Scientist: The target is a DUF6894 domain-containing protein from an unclassified Rhizobium, with this sequence: MPRYFFDLHRVDSELFDDEGTEFGKPDDAVIEAEVAILEFFVESFKMSKEFDLVGIRICDAAGVLVREVSSRDILANLISPEVISI

The starting binder is a nanobody, numbered sequentially along its chain: QVQLQESGGGLVQAGGSLRVSCAASGRTDGIVVMAWFRQAPGKEREFLAAMSLGGNAFYGDSVRGRFTISRDYAKNSVDLQLDGLRPEDTAVYYCAAGIPKGSADRAGAYAYWGQGTQVTVSS

In silico complex, binder last:
């Protein structure tokens, strides 16, 4: 199975993924990154910490960029009308 | 806790188009993917397309280029535009949602399902 690497871009730093994770399709790696951003946001909220994750870059084993997933895109859709209606 | 309601199915002639919609209601704050599947009589459910929370679209190989998934943020719905329809596209079209367990192109990965909408393509 192809292996994908998830590099975290934080406001003041970048954390490179040296281990990687195997997925059958790049689509599932993209979904995993979106879940990770959501989980990072929820954890920051629970701990009363500043959310500082700008995004996640997904690269393949050859170092080729597969996708960039922006925290802004995740948060914009999370703060949609369903949040207000509660 | 999540309800999915499909709409837009119906009868259409070969070569025609339809737009099916899936609206999610209830507790939707844990949904990362909304996906479309279809099932023809005697066949397994087939993955068509998925839309992620971040706005990424993914397509099954058999429908790439003919079907287009999109999100209506105002209606909190995910639509599938069905173009170039053929009789073999006749099926019940199902909406699924959640955080997929395993691959997003597998029906077993999703916790929430709609009741389906019938699409029938006549020659």
């Amino acid at each position: 199975m192809p292996r994908y690497f998830f590099d975290l871009h934080r406001v003041d730093s970048e954390l490179f993924d040296d281990e990687g994770t195997e997925f059958g399709k790049p689509d599932d790696a993209v979904i995993e990154a979106e879940v990770a951003i959501l989980e990072f946001f929820v954890e920051s909220f629970k701990m009363s910490k500043e959310f500082d994750l700008v995004g996640i870059r997904i690269c393949d084993a050859a170092g080729v960029l597969v996708r960039e997933v922006s925290s802004r895109d995740i948060l914009a859709n999370l703060i949609s009308p369903e949040v207000i209606s509660i | 806790q999540v309800q999915l309601q499909e709409s837009g199915g119906g009868l259409v002639q070969a070569g025609g188009s339809l737009r099916v919609s899936c609206a999610a209601s209830g507790r939707t704050d844990g949904i990362v993917v909304m996906a479309w599947f279809r099932q023809a009589p005697g066949k397994e459910r087939e993955f068509l397309a998925a839309m992620s929370l971040g706005g990424n679209a993914f397509y099954g190989d058999s429908v790439r280029g003919r079907f287009t998934i999109s999100r209506d943020y105002a209606k909190n719905s995910v639509d599938l535009q069905l173009d170039g329809l053929r009789p073999e596209d006749t099926a019940v079209y199902y909406c699924a949602a959640g955080i997929p367990k395993g691959s997003a192109d597998r029906a077993g990965a999703y916790a929430y399902w709609g009741q389906g909408t019938q699409v029938t393509v006549s020659s």

Colleague: The structures here are models, and every effect on binding is a prediction drawn from them rather than a measurement.

Scientist: What does F58H do in the binder's CDR2?

Colleague: It is predicted to impair binding severely. F58 rests against D27, V30 and I31 on a target helix. Histidine keeps touching D27 and adds a hydrogen bond to it, but loses both hydrophobic neighbors. That polar bond seems a poor exchange for nonpolar packing, and F58 stays.

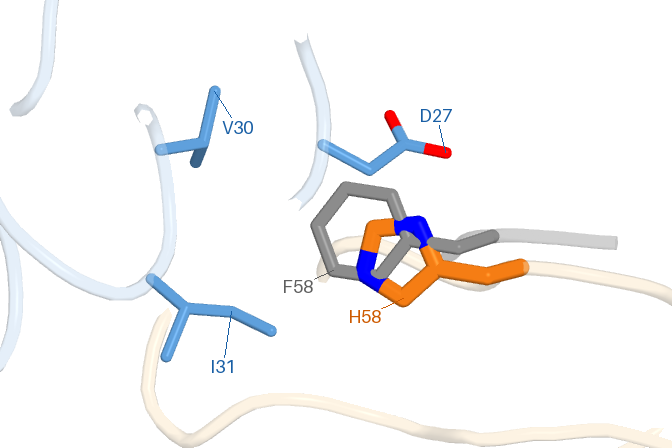
F58H beside target D27, V30 and I31, with the old side chain in gray, the new one in orange and target residues in blue. Throughout, dashed lines are the polar contacts of just the one model drawn; the description keeps to bonds found in a majority of the models.

Scientist: How about G55S, in the same loop?

Colleague: This substitution is predicted to improve binding. Glycine only grazes the target's N77, whereas serine forms a hydrogen bond with it. A small polar side chain probably reaches that partner without crowding the loop. G55S enters the baseline, the best design so far.

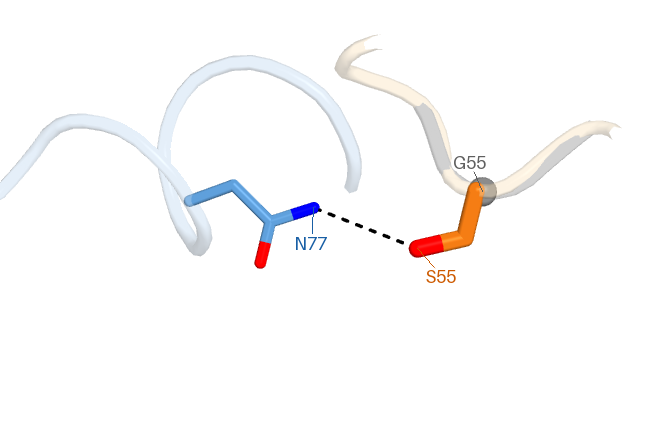
G55S with target N77.

Scientist: And G54N, next door?

Colleague: Binding is predicted to be greatly impaired. The backbone of G54 hydrogen-bonds to the target's E34, but the asparagine candidate has no reliable modeled pose, so its contacts are unknown. Glycine takes little room and allows unusual backbone angles, either of which might matter here. The baseline keeps it.

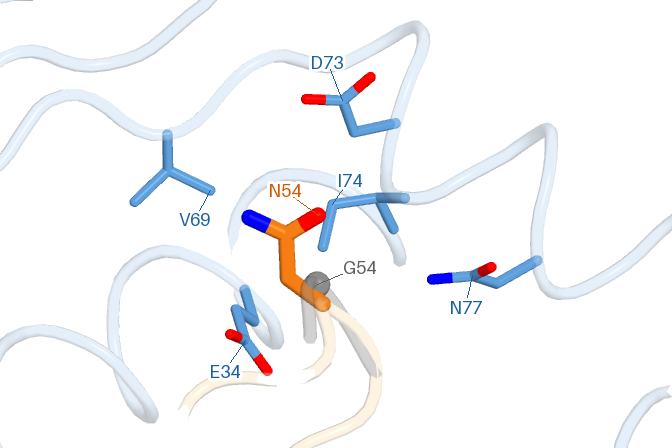
G54N near target E34, V69, D73, I74 and N77.

Scientist: What happens with V32E in CDR1?

Colleague: It is predicted to impair binding sharply and is dropped. V32 makes a hydrophobic contact with the target's V35, and with glutamate the complex cannot be modeled with confidence. A likely reason is that a charged group loses favorable interactions with water when pressed against a nonpolar surface.

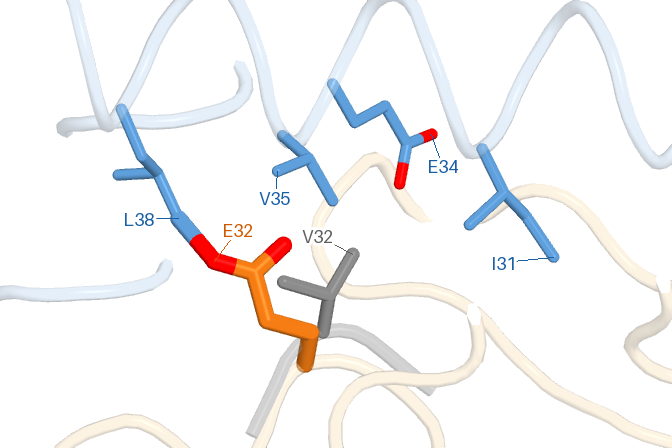
V32E near target I31, E34, V35 and L38.

Scientist: Suppose L53I and F58V go into CDR2 together.

Colleague: The pair is predicted to impair binding heavily, so neither is kept. L53 packs against target I74, N77 and L78, while its backbone hydrogen-bonds to E34 and N77. F58 covers target D27, V30 and I31. No dependable pose emerges for the candidate. Both replacements are hydrophobic, but isoleucine branches closer to the backbone and valine is much smaller than phenylalanine. Shape may be the problem, though the two effects cannot be separated.

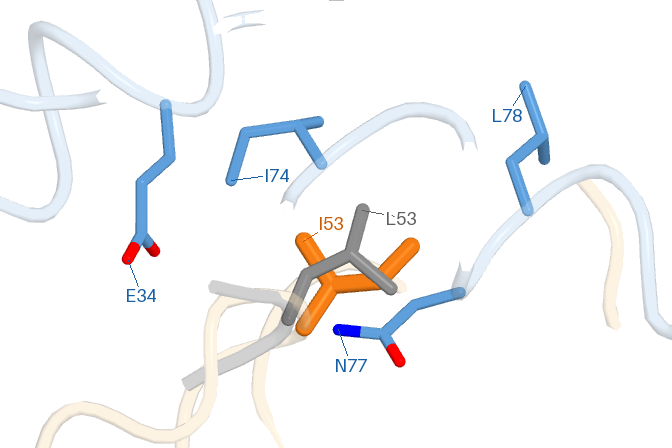
L53I with target E34, I74, N77 and L78.

Scientist: What about V32R?

Colleague: Arginine, too, is predicted to impair binding greatly. The valine's contact with target V35 gives way to an uncertain pose. Since both charges fare badly, this spot probably suits a compact, nonpolar side chain, and V32 remains.

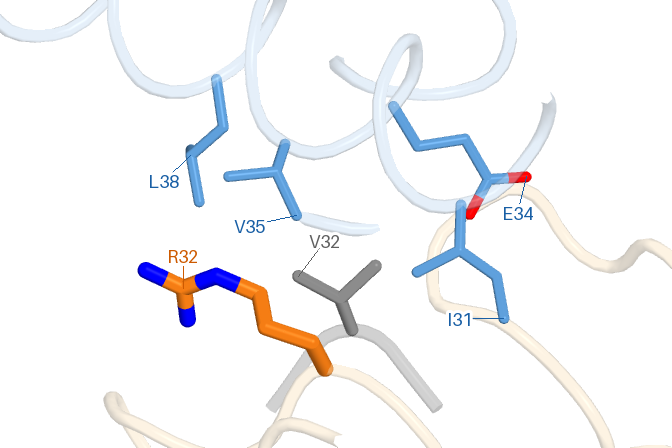
V32R near target I31, E34, V35 and L38.

Scientist: How does S55F combined with F58L fare?

Colleague: This candidate is predicted to impair binding substantially and is set aside. Phenylalanine cannot make the side-chain hydrogen bond from S55 to target N77, and leucine lacks the flat ring that F58 lays against target D27, V30 and I31. Either change could be responsible, and there is no trustworthy pose to consult.

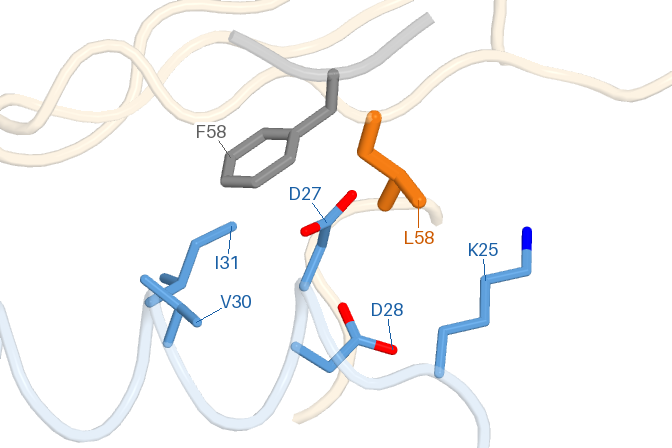
F58L near target K25, D27, D28, V30 and I31.

Scientist: And N56Y in CDR2 with D105Y in CDR3?

Colleague: Together they are predicted to improve binding. N56 touches target V30 and hydrogen-bonds to E34 and R67. Y56 gives up those bonds, but packs against D27, V30 and R67 and hydrogen-bonds to D27. At binder position 105, a salt bridge to target K25 gives way to packing against K25 and D27, plus another hydrogen bond to D27. Meanwhile, F58 loses contact with target V30.

Tyrosine offers both a broad ring and a hydroxyl, which may suit this partly charged patch. Neither substitution can be credited alone, and both join S55 in the baseline.

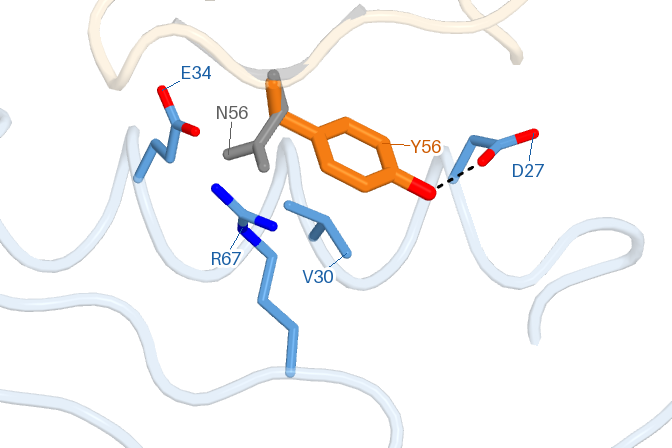
N56Y with target D27, V30, E34 and R67.

Scientist: What does A104L do in CDR3?

Colleague: It is predicted to impair binding severely. The backbone of A104 hydrogen-bonds to target D28, whereas leucine finds no consistent contact and the binder shifts position. S103 also loses its bond to target D28, and Y56 loses both its bond and its packing with D27. The larger side chain may not fit the original arrangement, so alanine stays.

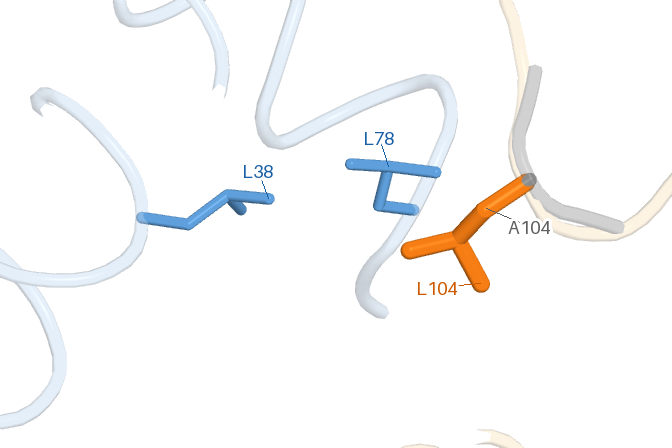
A104L with target L38 and L78, showing the old binder laid onto the new pose.

Scientist: How about G54M in CDR2?

Colleague: Methionine is predicted to impair binding greatly and is not kept. It preserves the backbone bond to target E34 and adds packing against E34, V69, D73 and I74. However, the binder's S55 loses its hydrogen bond to target N77. Making room for a side chain may disturb the loop at a cost the extra packing cannot repay.

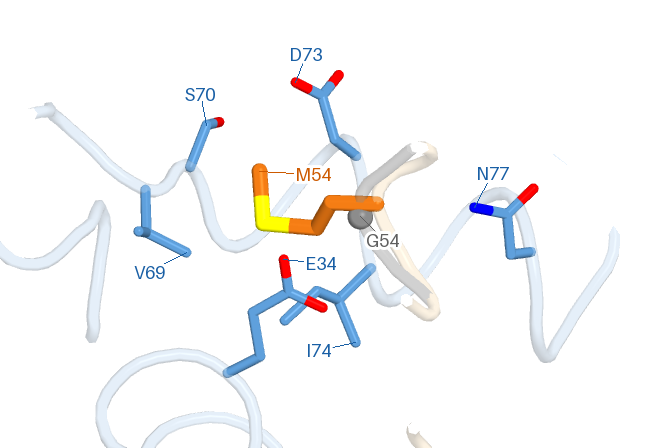
G54M with target E34, V69, S70, D73, I74 and N77.

Scientist: What if G54S is paired with Y105E?

Colleague: Binding is again predicted to be heavily impaired, leaving the baseline as it is. S54 retains the backbone bond to target E34, adds one to R67, and bonds to both through its side chain. E105 still touches target K25 and forms a salt bridge with it, but replaces tyrosine's packing and hydrogen bond at D27 with a nearby like charge. The bonds from S55 to target N77 and from S103 to target D28 also disappear. Loop disturbance and charge repulsion are both plausible causes.

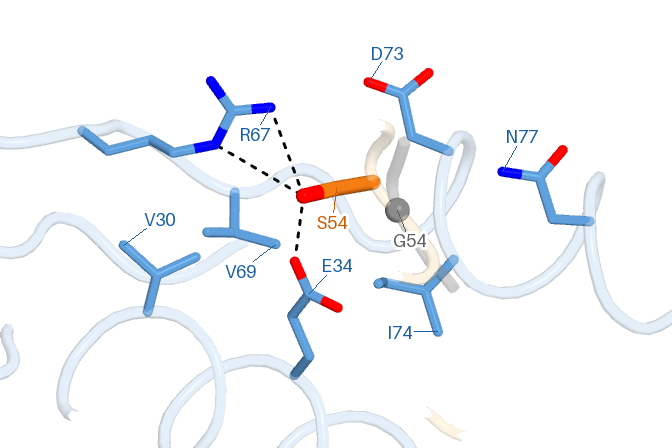
G54S with target V30, E34, R67, V69, D73, I74 and N77.

Scientist: And Y56P in CDR2 alongside S103T in CDR3?

Colleague: The combination is predicted to impair binding sharply, and both are discarded. In the baseline, Y56 engages target D27, V30 and R67, and S103 hydrogen-bonds to target D28. Proline removes the aromatic ring and restricts the backbone, while threonine keeps a hydroxyl but adds a methyl group. The candidate's pose is too uncertain to show which matters.

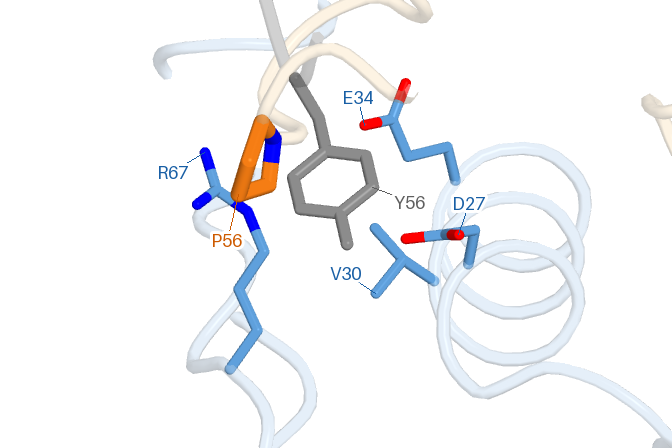
Y56P with target D27, V30, E34 and R67, showing the variant laid onto the earlier design's pose.

Scientist: What comes of I99V in CDR3?

Colleague: It is predicted to leave binding about the same. I99 packs against target V35, which the shorter valine scarcely reaches. That particular contact appears to contribute little, but with no clear gain, the baseline retains isoleucine.

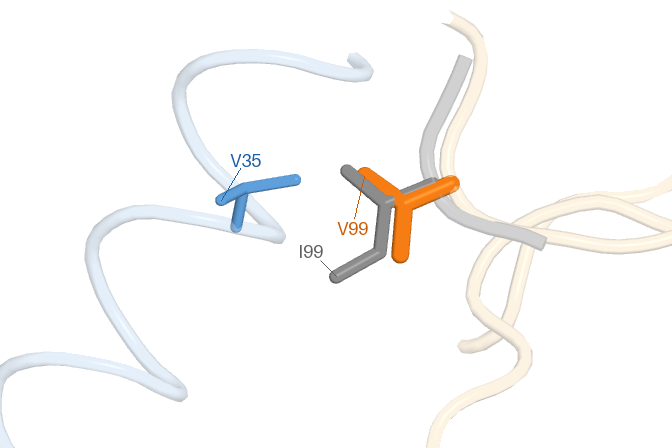
I99V with target V35.

Scientist: How does D29F do in CDR1?

Colleague: Phenylalanine here is predicted to improve binding. The aspartate only brushes target L38 and L78, while the ring packs against both and reaches V42 as well. Replacing a charge with a large nonpolar group probably lets the binder bury this hydrophobic patch on the target's helices. F29 is carried into the baseline.

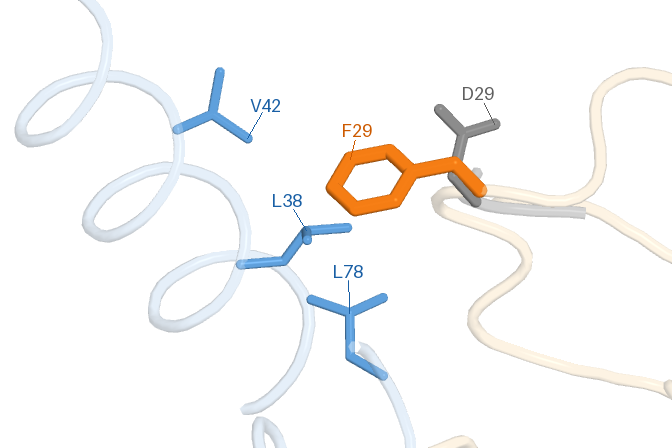
D29F with target L38, V42 and L78.

Scientist: And S55Q in CDR2?

Colleague: Binding is predicted to be essentially unchanged. Glutamine loses serine's hydrogen bond to target N77 and only skims N77 and R67, but the binder's G54 gains a backbone bond to R67. The two changes may offset each other, which suggests the N77 bond is useful but replaceable. Serine stays.

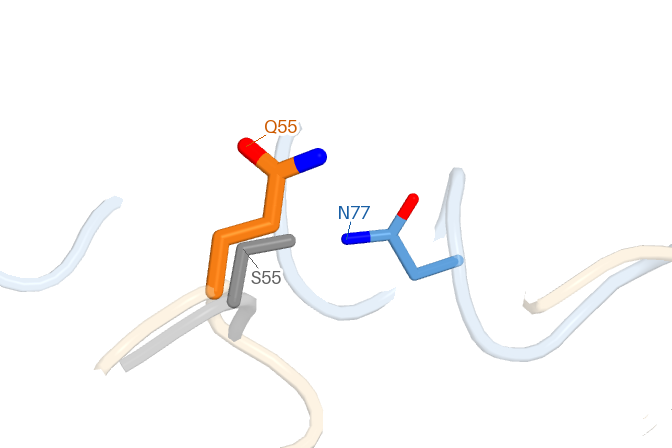
S55Q with target N77.

Scientist: What about G54E?

Colleague: It is predicted to impair binding greatly, so glycine remains. Glutamate keeps the backbone bond to target E34, forms a salt bridge with R67, hydrogen-bonds to the backbone of S70, and packs against V69, D73 and I74. Yet it also sits near the target's negative E34 and D73. Elsewhere, S55 loses its bond to target N77, and the binder's P100 loses contact with target I31. Repulsion may contribute, but neutral replacements also fare badly, so a need for glycine's small size or flexibility is the better general explanation.

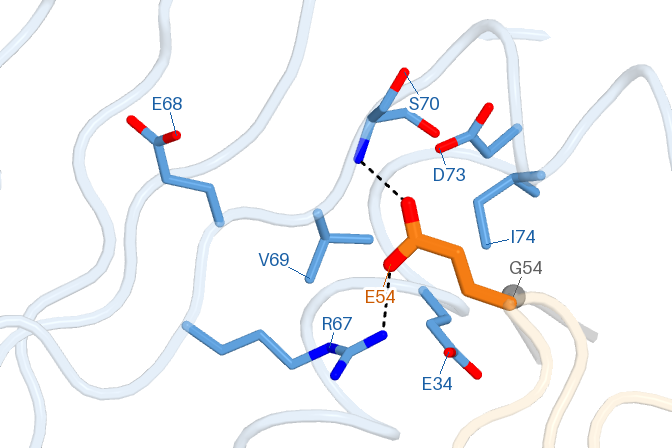
G54E with target E34, R67, E68, V69, S70, D73 and I74.

Scientist: Which design is best overall?

Colleague: The one carrying D29F, G55S, N56Y and D105Y. It has a confidently modeled interface and is predicted to bind far better than the starting nanobody. Its sequence is: QVQLQESGGGLVQAGGSLRVSCAASGRTFGIVVMAWFRQAPGKEREFLAAMSLGSYAFYGDSVRGRFTISRDYAKNSVDLQLDGLRPEDTAVYYCAAGIPKGSAYRAGAYAYWGQGTQVTVSS

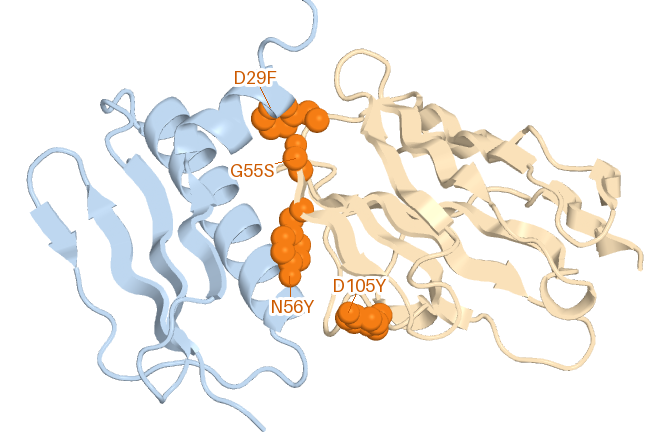
The final complex, with the target in pale blue, the binder in pale orange and side chains that differ from the start as orange spheres.

Scientist: So what does this target want from a binder?

Colleague: The predictions favor nonpolar side chains over its hydrophobic helical surface. That means F29 against target L38, V42 and L78, compact V32 against target V35, and F58 against target I31, which the binder's V33 and P100 also touch. L53 covers target I74 and L78, although its replacement appears only in a pair.

Around that surface, they favor hydrogen bonds from S52 and the backbones of L53 and G54 to target E34, from S55 to target N77, and from S103 and the backbone of A104 to target D28. Tyrosines at binder positions 56 and 105, favored as a pair, combine packing with hydrogen bonds to target D27. Position 99 tolerates valine, and position 55 tolerates glutamine.

The predictions argue against charge at binder position 32, leucine's bulk at 104, and losing phenylalanine at 58 or glycine at 54. Added contacts can come with weaker predicted binding when existing ones are disturbed.